Researcher: The target is a bacterial HTH merR-type domain-containing protein: MEKRNEDYSALLDVELLKKLVVGIGEVSRITGIPIRKIRYWEEKGIIQSQKDKEGTTRRYDYMNIKKILLIQEMLEEGFTLEASVKKVEKRLLTLNDMFKNLSNHLEDKSSNSEEK

The starting antibody Fv, numbered sequentially along each chain, is: VH: QVQLVQSGAEVKKPGASVKVSCKASGYNFLTSLIHWVRQAPGQGLEWMGRIYPHKGTTKYAPRLQDRVTMTRDTSTSTVYMELSSLRSEDTAVYYCARQDIDADDGTGAFDYWGQGTTVTVSS VL: DVVMTQSPLSLPVTLGQPASISCKSSQSLLDSNGTNDLNWFQQRPGQSPRRLIYKGSNRDSGVPDRFSGSGSGTDFTLKISRVEAEDVGVYYCMQQLDFLRTFGQGTRLEIK

Backbone model:
Amino acid sequence: MEKRNEDYSALLDVELLKKLVVGIGEVSRITGIPIRKIRYWEEKGIIQSQKDKEGTTRRYDYMNIKKILLIQEMLEEGFTLEASVKKVEKRLLTLNDMFKNLSNHLEDKSSNSEEK
Amino acid sequence: QVQLVQSGAEVKKPGASVKVSCKASGYNFLTSLIHWVRQAPGQGLEWMGRIYPHKGTTKYAPRLQDRVTMTRDTSTSTVYMELSSLRSEDTAVYYCARQDIDADDGTGAFDYWGQGTTVTVSS
Amino acid sequence: DVVMTQSPLSLPVTLGQPASISCKSSQSLLDSNGTNDLNWFQQRPGQSPRRLIYKGSNRDSGVPDRFSGSGSGTDFTLKISRVEAEDVGVYYCMQQLDFLRTFGQGTRLEIK
């Protein structure tokens, strides 16, 4: 009889996600959003980039890319940009709180991703 | 320039369905939503729903959700609104209207309207 | 639902005189950037609606400068500084705070 391993908790690595950054051209390709709009949203403080040593290359982490995707979905539903941003930011705060609670519980339990 | 051209007037009996078309031109059909708004005789404007032509996704007013269907044909830049189980209170002029979701400052909502399609439901 | 209330519902005006139309919202339409999710439309007899004003006070391209929008939060006003014969029609406000759009009842402007 086959055995199934359904514990996927070891795949979540927040620190790795923070290190995965891409340039604005790649963000545009991933999200389908024109570079001009990505720059505009950053100018309004909707998203934040990391800059390299010389400040010549803007880099965006997973959370900012996710935020862009969620805002675009709300725009496609018919909300204005301001309304979309407000709704997405509220949702992201809720998810962050849930993630903190999950991380605390995972620290209290040993990993079950044991291999023989 | 930007145009939304709708199909002609319809006369229907109660219980039938009607399908109204809205053909878009003069802009990128895939970067805007198309909304539908109706106006019964002597009454104000009522939002019915919208379609995003690029993905074909829809959102409908709750009052109409079980009777309205919106579709599109991207090859002809045309959206369709179908209203089923028609009643006399569905007699109205039906408009399509554009929302440009690529506008940077949120200015694109309902900037262009179709000419309207009169639907008369009579027994 | 956001309820939009217009007054007056009928507005007879002498040609060349000013006109003023009020729109009140059941909820604040002011966003965090200090702009308002309110649009104004004109519907001339036998025609489809045409947008005049967006975001409370911004005039659309091709709209004469005799039209202006003002107000904030829940109270908004559309003004026409000198009414012309072509201004006859019904004027609607619309909120876009929610994807579920709602309109005022309309104000019919007529020349006396």
């Amino acid at each position: 009889m086959e055995k199934r391993n359904e514990d996927y908790s070891a795949l979540l690595d927040v620190e790795l996600l923070k290190k995965l950054v891409v340039g604005i051209g790649e963000v545009s390709r991933i999200t389908g959003i024109p570079i001009r709009k990505i720059r505009y949203w950053e100018e309004k403080g909707i998203i934040q980039s990391q800059k390299d040593k010389e400040g010549t290359t803007r880099r965006y982490d997973y959370m900012n890319i996710k935020k862009i995707l969620l805002i675009q979905e709300m725009l496609e539903e018919g909300f204005t940009l301001e309304a979309s941003v407000k709704k997405v930011e509220k949702r992201l705060l809720t998810l962050n709180d849930m993630f903190k609670n999950l991380s605390n519980h995972l620290e209290d339990k040993s990993s079950n991703s044991e291999e023989k | 320039q930007v145009q939304l051209v709708q199909s002609g007037a319809e006369v229907k009996k109660p219980g039938a369905s009607v399908k109204v078309s809205c053909k878009a031109s003069g802009y990128n059909f895939l970067t805007s939503l198309i909304h539908w708004v109706r106006q019964a005789p002597g009454q104000g404007l009522e939002w019915m729903g919208r379609i995003y032509p690029h993905k074909g996704t829809t959102k409908y007013a709750p009052r109409l959700q079980d009777r309205v269907t919106m579709t599109r044909d991207t090859s002809t830049s045309t959206v369709y609104m179908e209203l089923s189980s028609l009643r006399s209170e569905d007699t109205a002029v039906y408009y399509c209207a554009r929302q440009d979701i690529d506008a940077d400052d949120g200015t694109g909502a309902f900037d262009y309207w179709g000419q309207g399609t009169t639907v008369t439901v009579s027994s | 639902d956001v309820v939009m209330t217009q007054s007056p519902l009928s507005l007879p005006v002498t040609l060349g005189q000013p006109a003023s139309i009020s729109c009140k919202s059941s909820q604040s339409l002011l966003d965090s950037n200090g702009t308002n999710d309110l649009n104004w439309f004109q519907q001339r007899p036998g025609q489809s609606p045409r947008r005049l004003i967006y975001k409370g006070s911004n005039r659309d391209s091709g709209v004469p400068d005799r039209f202006s929008g003002s107000g904030s939060g829940t109270d908004f006003t559309l003004k026409i500084s000198r009414v012309e014969a072509e201004d006859v029609g019904v004027y609607y406000c619309m909120q876009q705070l929610d994807f579920l759009r709602t309109f005022g009842q309309g104000t019919r402007l007529e020349i006396k």

Modeller: All structures and binding outcomes here are computed predictions, not measurements.

Researcher: What does heavy-chain Asp105Pro, in CDR-H3, do?

Modeller: It is predicted to be deleterious. Asp105 only grazes target Tyr40, yet with proline the antibody has no reliable placement. Proline may restrict the loop's shape.

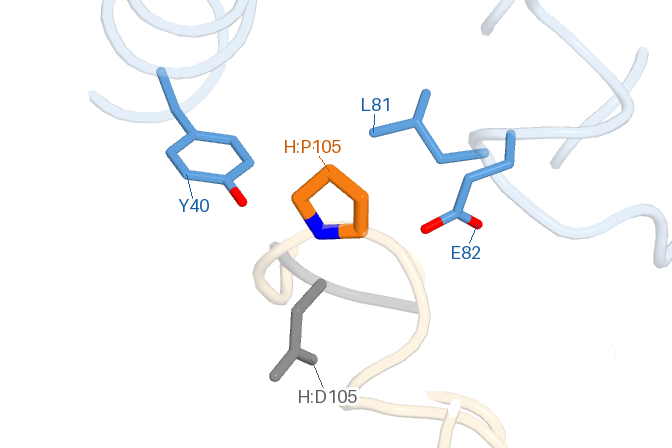
Heavy-chain Asp105Pro with target Tyr40, Leu81 and Glu82 (old side chain gray, new orange, target blue). Only one of the repeated predictions is pictured each time, with dashes for its possible hydrogen bonds; the discussion ignores those that don't recur across predictions.

Researcher: And next door, heavy-chain Asp104Glu?

Modeller: Affinity is expected to stay about the same. Both acids rest against target Tyr40, and Glu104 adds a hydrogen bond to it through its own backbone, without evident benefit. The start remains the reference, our best design so far.

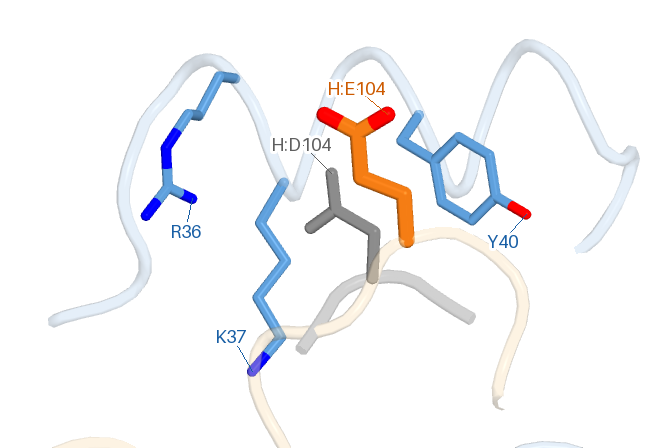
Heavy-chain Asp104Glu with target Arg36, Lys37 and Tyr40.

Researcher: What if heavy-chain Gln99Trp accompanies Asp104Glu in that loop?

Modeller: The pair is predicted to be neutral and is not kept. Tryptophan trades a hydrogen bond to the target's Gly78 backbone for packing against Thr80, perhaps an even exchange. Glu104 still meets target Tyr40.

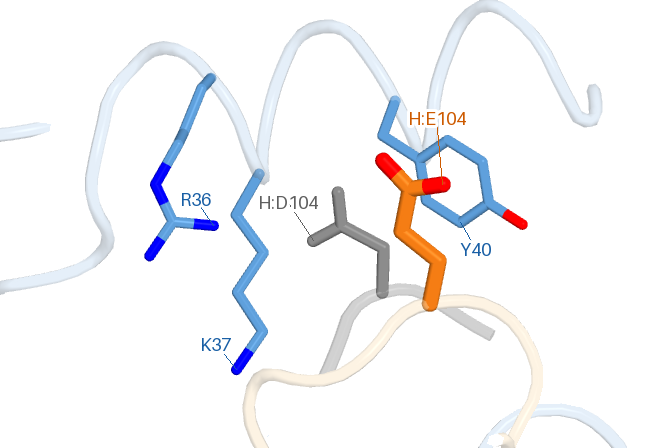
Heavy-chain Asp104Glu in the paired candidate, with target Arg36, Lys37 and Tyr40.

Researcher: How does heavy-chain Lys55Tyr fare in CDR-H2?

Modeller: It is expected to reduce affinity. Lysine lies against target Glu76 and forms a salt bridge, which uncharged tyrosine cannot do. That may be why no convincing complex emerges.

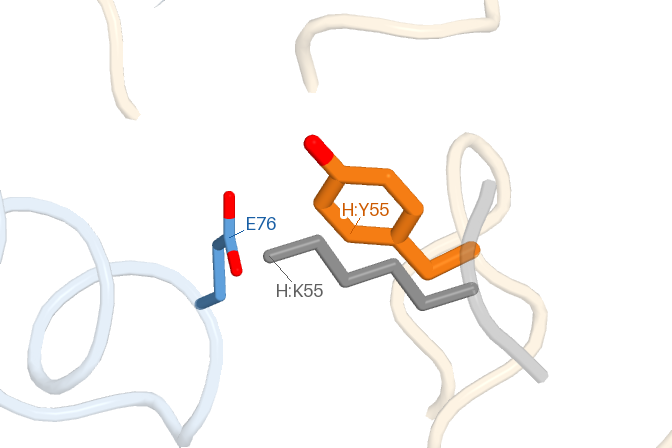
Heavy-chain Lys55Tyr with target Glu76.

Researcher: And heavy-chain Arg50Tyr, in the same loop?

Modeller: This is also predicted to be deleterious. Arginine touches target Glu77 and hydrogen-bonds to the backbone of Glu76 and Glu77. With tyrosine the binding position is uncertain, plausibly because one hydroxyl cannot replace arginine's several donors and positive charge.

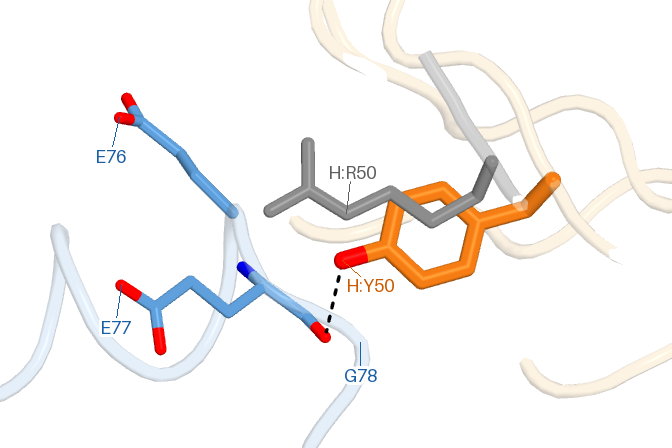
Heavy-chain Arg50Tyr with target Glu76, Glu77 and Gly78.

Researcher: What about light-chain Phe99Leu, in CDR-L3?

Modeller: That change is expected to enhance affinity, and the candidate becomes the reference. Phenylalanine contacts target Phe79, while leucine meets both Gly78 and Phe79, suggesting that a smaller aliphatic group fits this target loop better. Elsewhere, target Glu82 loses its hydrogen bonds with light-chain Ser32 and gains a salt bridge with light-chain Lys55, but the neutral candidates share that shift.

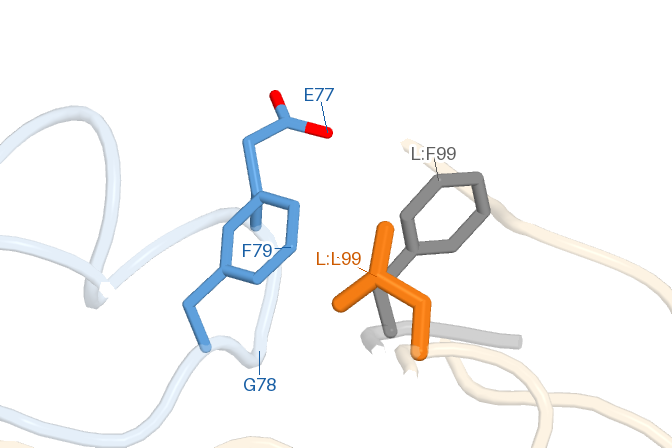
Light-chain Phe99Leu with target Glu77, Gly78 and Phe79.

Researcher: From there, what does light-chain Leu99Tyr give?

Modeller: Reduced affinity is expected. Tyrosine touches target Gly78 and Phe79 as leucine does, and the heavy chain even gains contacts with target Glu76. The contacts do not explain the loss, though the ring may fit less comfortably.

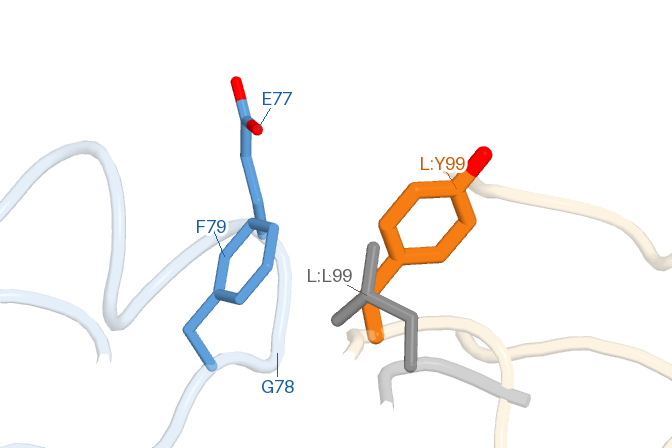
Light-chain Leu99Tyr with target Glu77, Gly78 and Phe79.

Researcher: Back in CDR-H2, what about heavy-chain Tyr52Arg?

Modeller: It is predicted to be strongly deleterious. Tyrosine gives target Glu76 both packing and a hydrogen bond, whereas the arginine candidate cannot be placed with confidence. An opposite charge apparently does not substitute for the ring's shape.

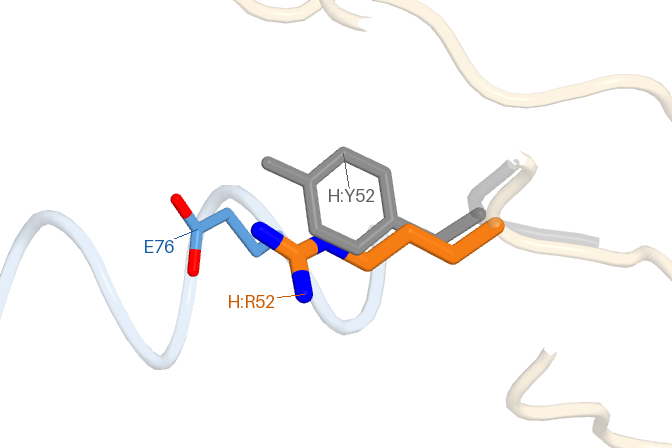
Heavy-chain Tyr52Arg with target Glu76.

Researcher: And heavy-chain Leu33Lys, in CDR-H1?

Modeller: It is expected to reduce affinity sharply. Leucine only brushes target Leu75, Glu76 and Gly78, yet lysine leaves no dependable bound arrangement. A charge here may be too shielded from water.

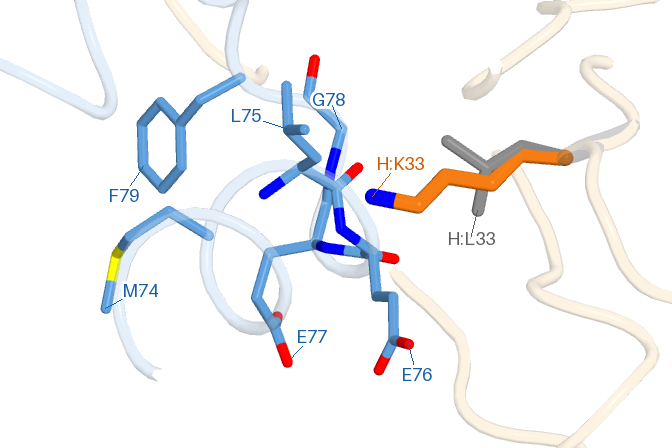
Heavy-chain Leu33Lys, overlaid on the reference's pose, with target residues Met74 through Phe79.

Researcher: How does light-chain Asp31His, in CDR-L1, compare?

Modeller: It is predicted to be beneficial and joins Leu99 in the reference. Aspartate holds a negative charge against target Glu82. Histidine keeps that packing, presumably without the repulsion, and extends to target Ala83. Nearby, light-chain Asn33 gains a hydrogen bond to Glu82, and light-chain Asp37 settles against target Thr80.

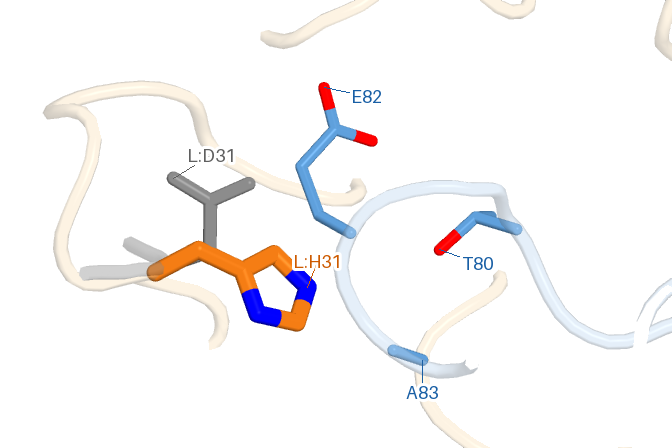
Light-chain Asp31His with target Thr80, Glu82 and Ala83.

Researcher: What happens with light-chain Leu99Ile?

Modeller: The prediction is neutral, so leucine stays. Isoleucine keeps the contact with target Phe79 but loses Gly78, suggesting that aliphatic character and size matter more than touching the glycine.

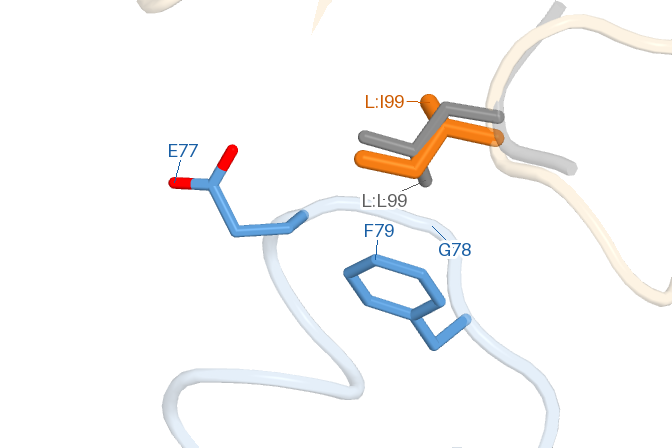
Light-chain Leu99Ile with target Glu77, Gly78 and Phe79.

Researcher: And light-chain Asn33Asp, in CDR-L1, together with light-chain Leu99Phe?

Modeller: Together they are expected to reduce affinity. Asp33 gains a salt bridge to target Lys44, but replaces the hydrogen bond to target Glu82 with a nearby like charge. Phe99 restores the ring, touching target Phe79 but not Gly78. Either change could contribute.

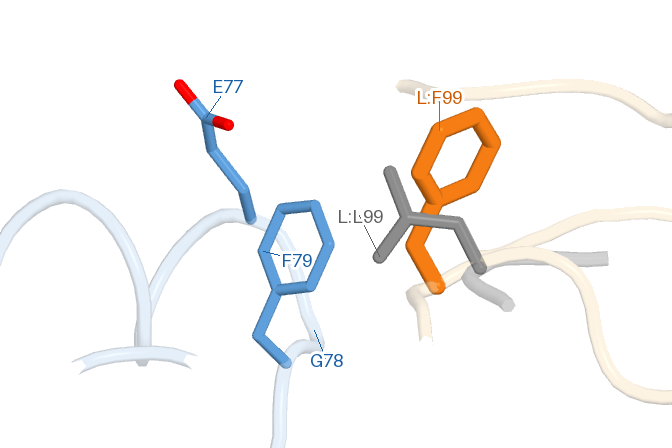
Light-chain Leu99Phe with target Glu77, Gly78 and Phe79.

Researcher: What does heavy-chain Gln99Asn do?

Modeller: It is predicted to be neutral, leaving the reference as it is. Glutamine lies against target Gly78 and bonds to its backbone, while the shorter asparagine makes no lasting contact. A new hydrogen bond from the backbone of heavy-chain Asp102 to target Arg36 may compensate.

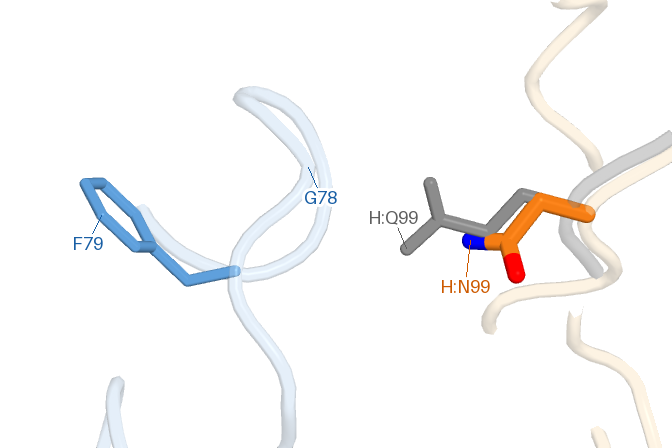
Heavy-chain Gln99Asn with target Gly78 and Phe79.

Researcher: How about heavy-chain Leu33Asn?

Modeller: Lower affinity is expected. Where leucine skims the target, asparagine hydrogen-bonds to the backbone of Leu75 and Glu76, although light-chain Asp37 loses its packing on target Thr80. The new bonds may not repay the cost of stripping water from the amide. Together with the lysine result, this suggests a nonpolar site.

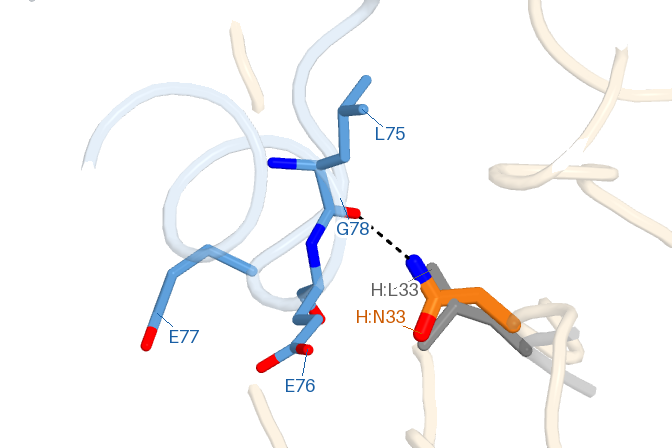
Heavy-chain Leu33Asn with target Leu75, Glu76, Glu77 and Gly78.

Researcher: What about light-chain His31Phe with light-chain Gln96Leu, in CDR-L3?

Modeller: The pair is expected to enhance affinity, and both enter the reference. Phe31 keeps histidine's contacts with target Glu82 and Ala83 and also reaches Lys86. Leu96 sits against target Thr80, as glutamine does. Heavy-chain Asp104 gains a salt bridge to target Lys37, plus packing and a hydrogen bond with Trp41. Better nonpolar packing is a plausible cause, but neither change can be credited alone.

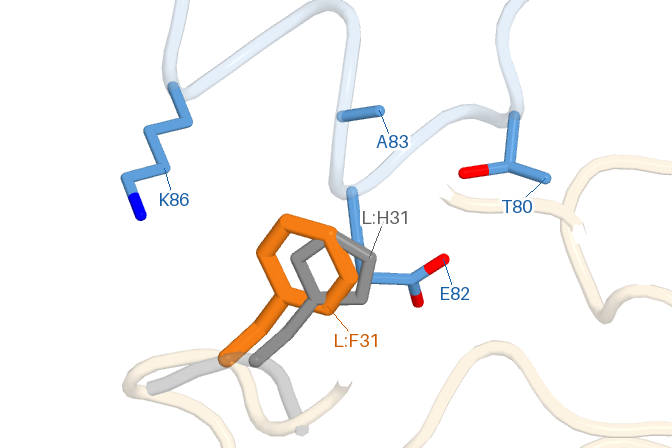
Light-chain His31Phe with target Thr80, Glu82, Ala83 and Lys86.

Researcher: And light-chain Phe31His combined with light-chain Asn33Asp?

Modeller: This candidate is predicted to be deleterious. Histidine gives up target Lys86, and aspartate again swaps a hydrogen bond for a like charge beside target Glu82. Heavy-chain Asp104 also loses its bonds to target Lys37 and Trp41. Asn33Asp appears in two losing pairs, which is suggestive but does not isolate its effect.

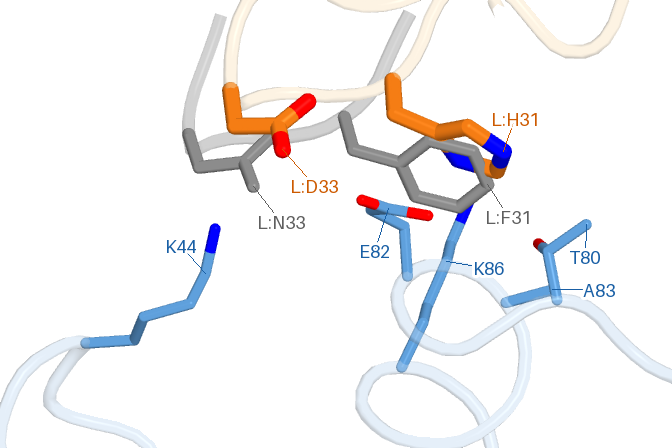
Light-chain Phe31His and Asn33Asp with target Lys44, Glu82, Ala83 and Lys86.

Researcher: What does light-chain Phe31Lys do?

Modeller: A large reduction in affinity is expected. Lysine still touches target Glu82, but forms no salt bridge and loses Ala83 and Lys86. Light-chain Asn33 loses its bond to Glu82, and heavy-chain Asp104 exchanges packing on target Tyr40 and Trp41 for other contacts. Position 31 seems to need a ring's broad surface more than a positive charge.

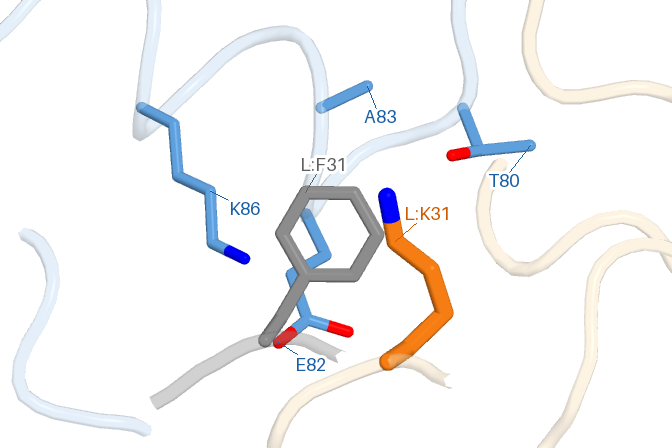
Light-chain Phe31Lys with target Thr80, Glu82, Ala83 and Lys86.

Researcher: Which candidate ranks highest overall?

Modeller: The one carrying light-chain Asp31Phe, Gln96Leu and Phe99Leu, with the heavy chain unchanged. Its interface is confidently modelled, and the changes together are predicted to be strongly beneficial relative to the start.

Its sequence is: VH: QVQLVQSGAEVKKPGASVKVSCKASGYNFLTSLIHWVRQAPGQGLEWMGRIYPHKGTTKYAPRLQDRVTMTRDTSTSTVYMELSSLRSEDTAVYYCARQDIDADDGTGAFDYWGQGTTVTVSS VL: DVVMTQSPLSLPVTLGQPASISCKSSQSLLFSNGTNDLNWFQQRPGQSPRRLIYKGSNRDSGVPDRFSGSGSGTDFTLKISRVEAEDVGVYYCMQLLDLLRTFGQGTRLEIK

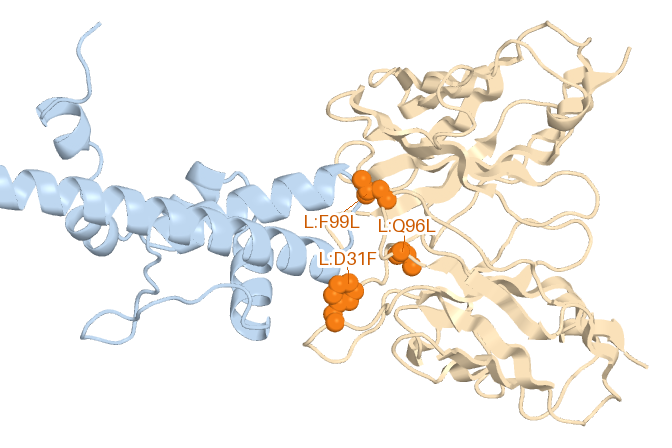
The final complex, with the target pale blue, the antibody pale orange and side chains that differ from the start as orange spheres.

Researcher: What does this target want from a binder?

Modeller: The predictions favor keeping heavy-chain Arg50, Tyr52 and Lys55, two positive charges and a ring, around target Glu76 and Glu77, with nonpolar heavy-chain Leu33 alongside. Heavy-chain Asp102 and Asp104 supply acids for the target's Arg36 and Lys37 patch. Heavy-chain position 104 also accepts glutamate, and position 99 is fairly tolerant.

On the light chain, they favor an uncharged ring at 31 against target Glu82, Ala83 and Lys86, ideally phenylalanine paired with light-chain Leu96 over target Thr80. Light-chain position 99 does best with leucine or isoleucine beside target Phe79, and light-chain 33 probably prefers a neutral hydrogen-bond donor.

They disfavor aromatics at light-chain 99, lysine or aspartate at light-chain 31, polar residues at heavy-chain 33 and proline at heavy-chain 105. Although this surface carries several glutamates, each change that replaces a packing side chain with lysine or arginine is expected to reduce affinity greatly.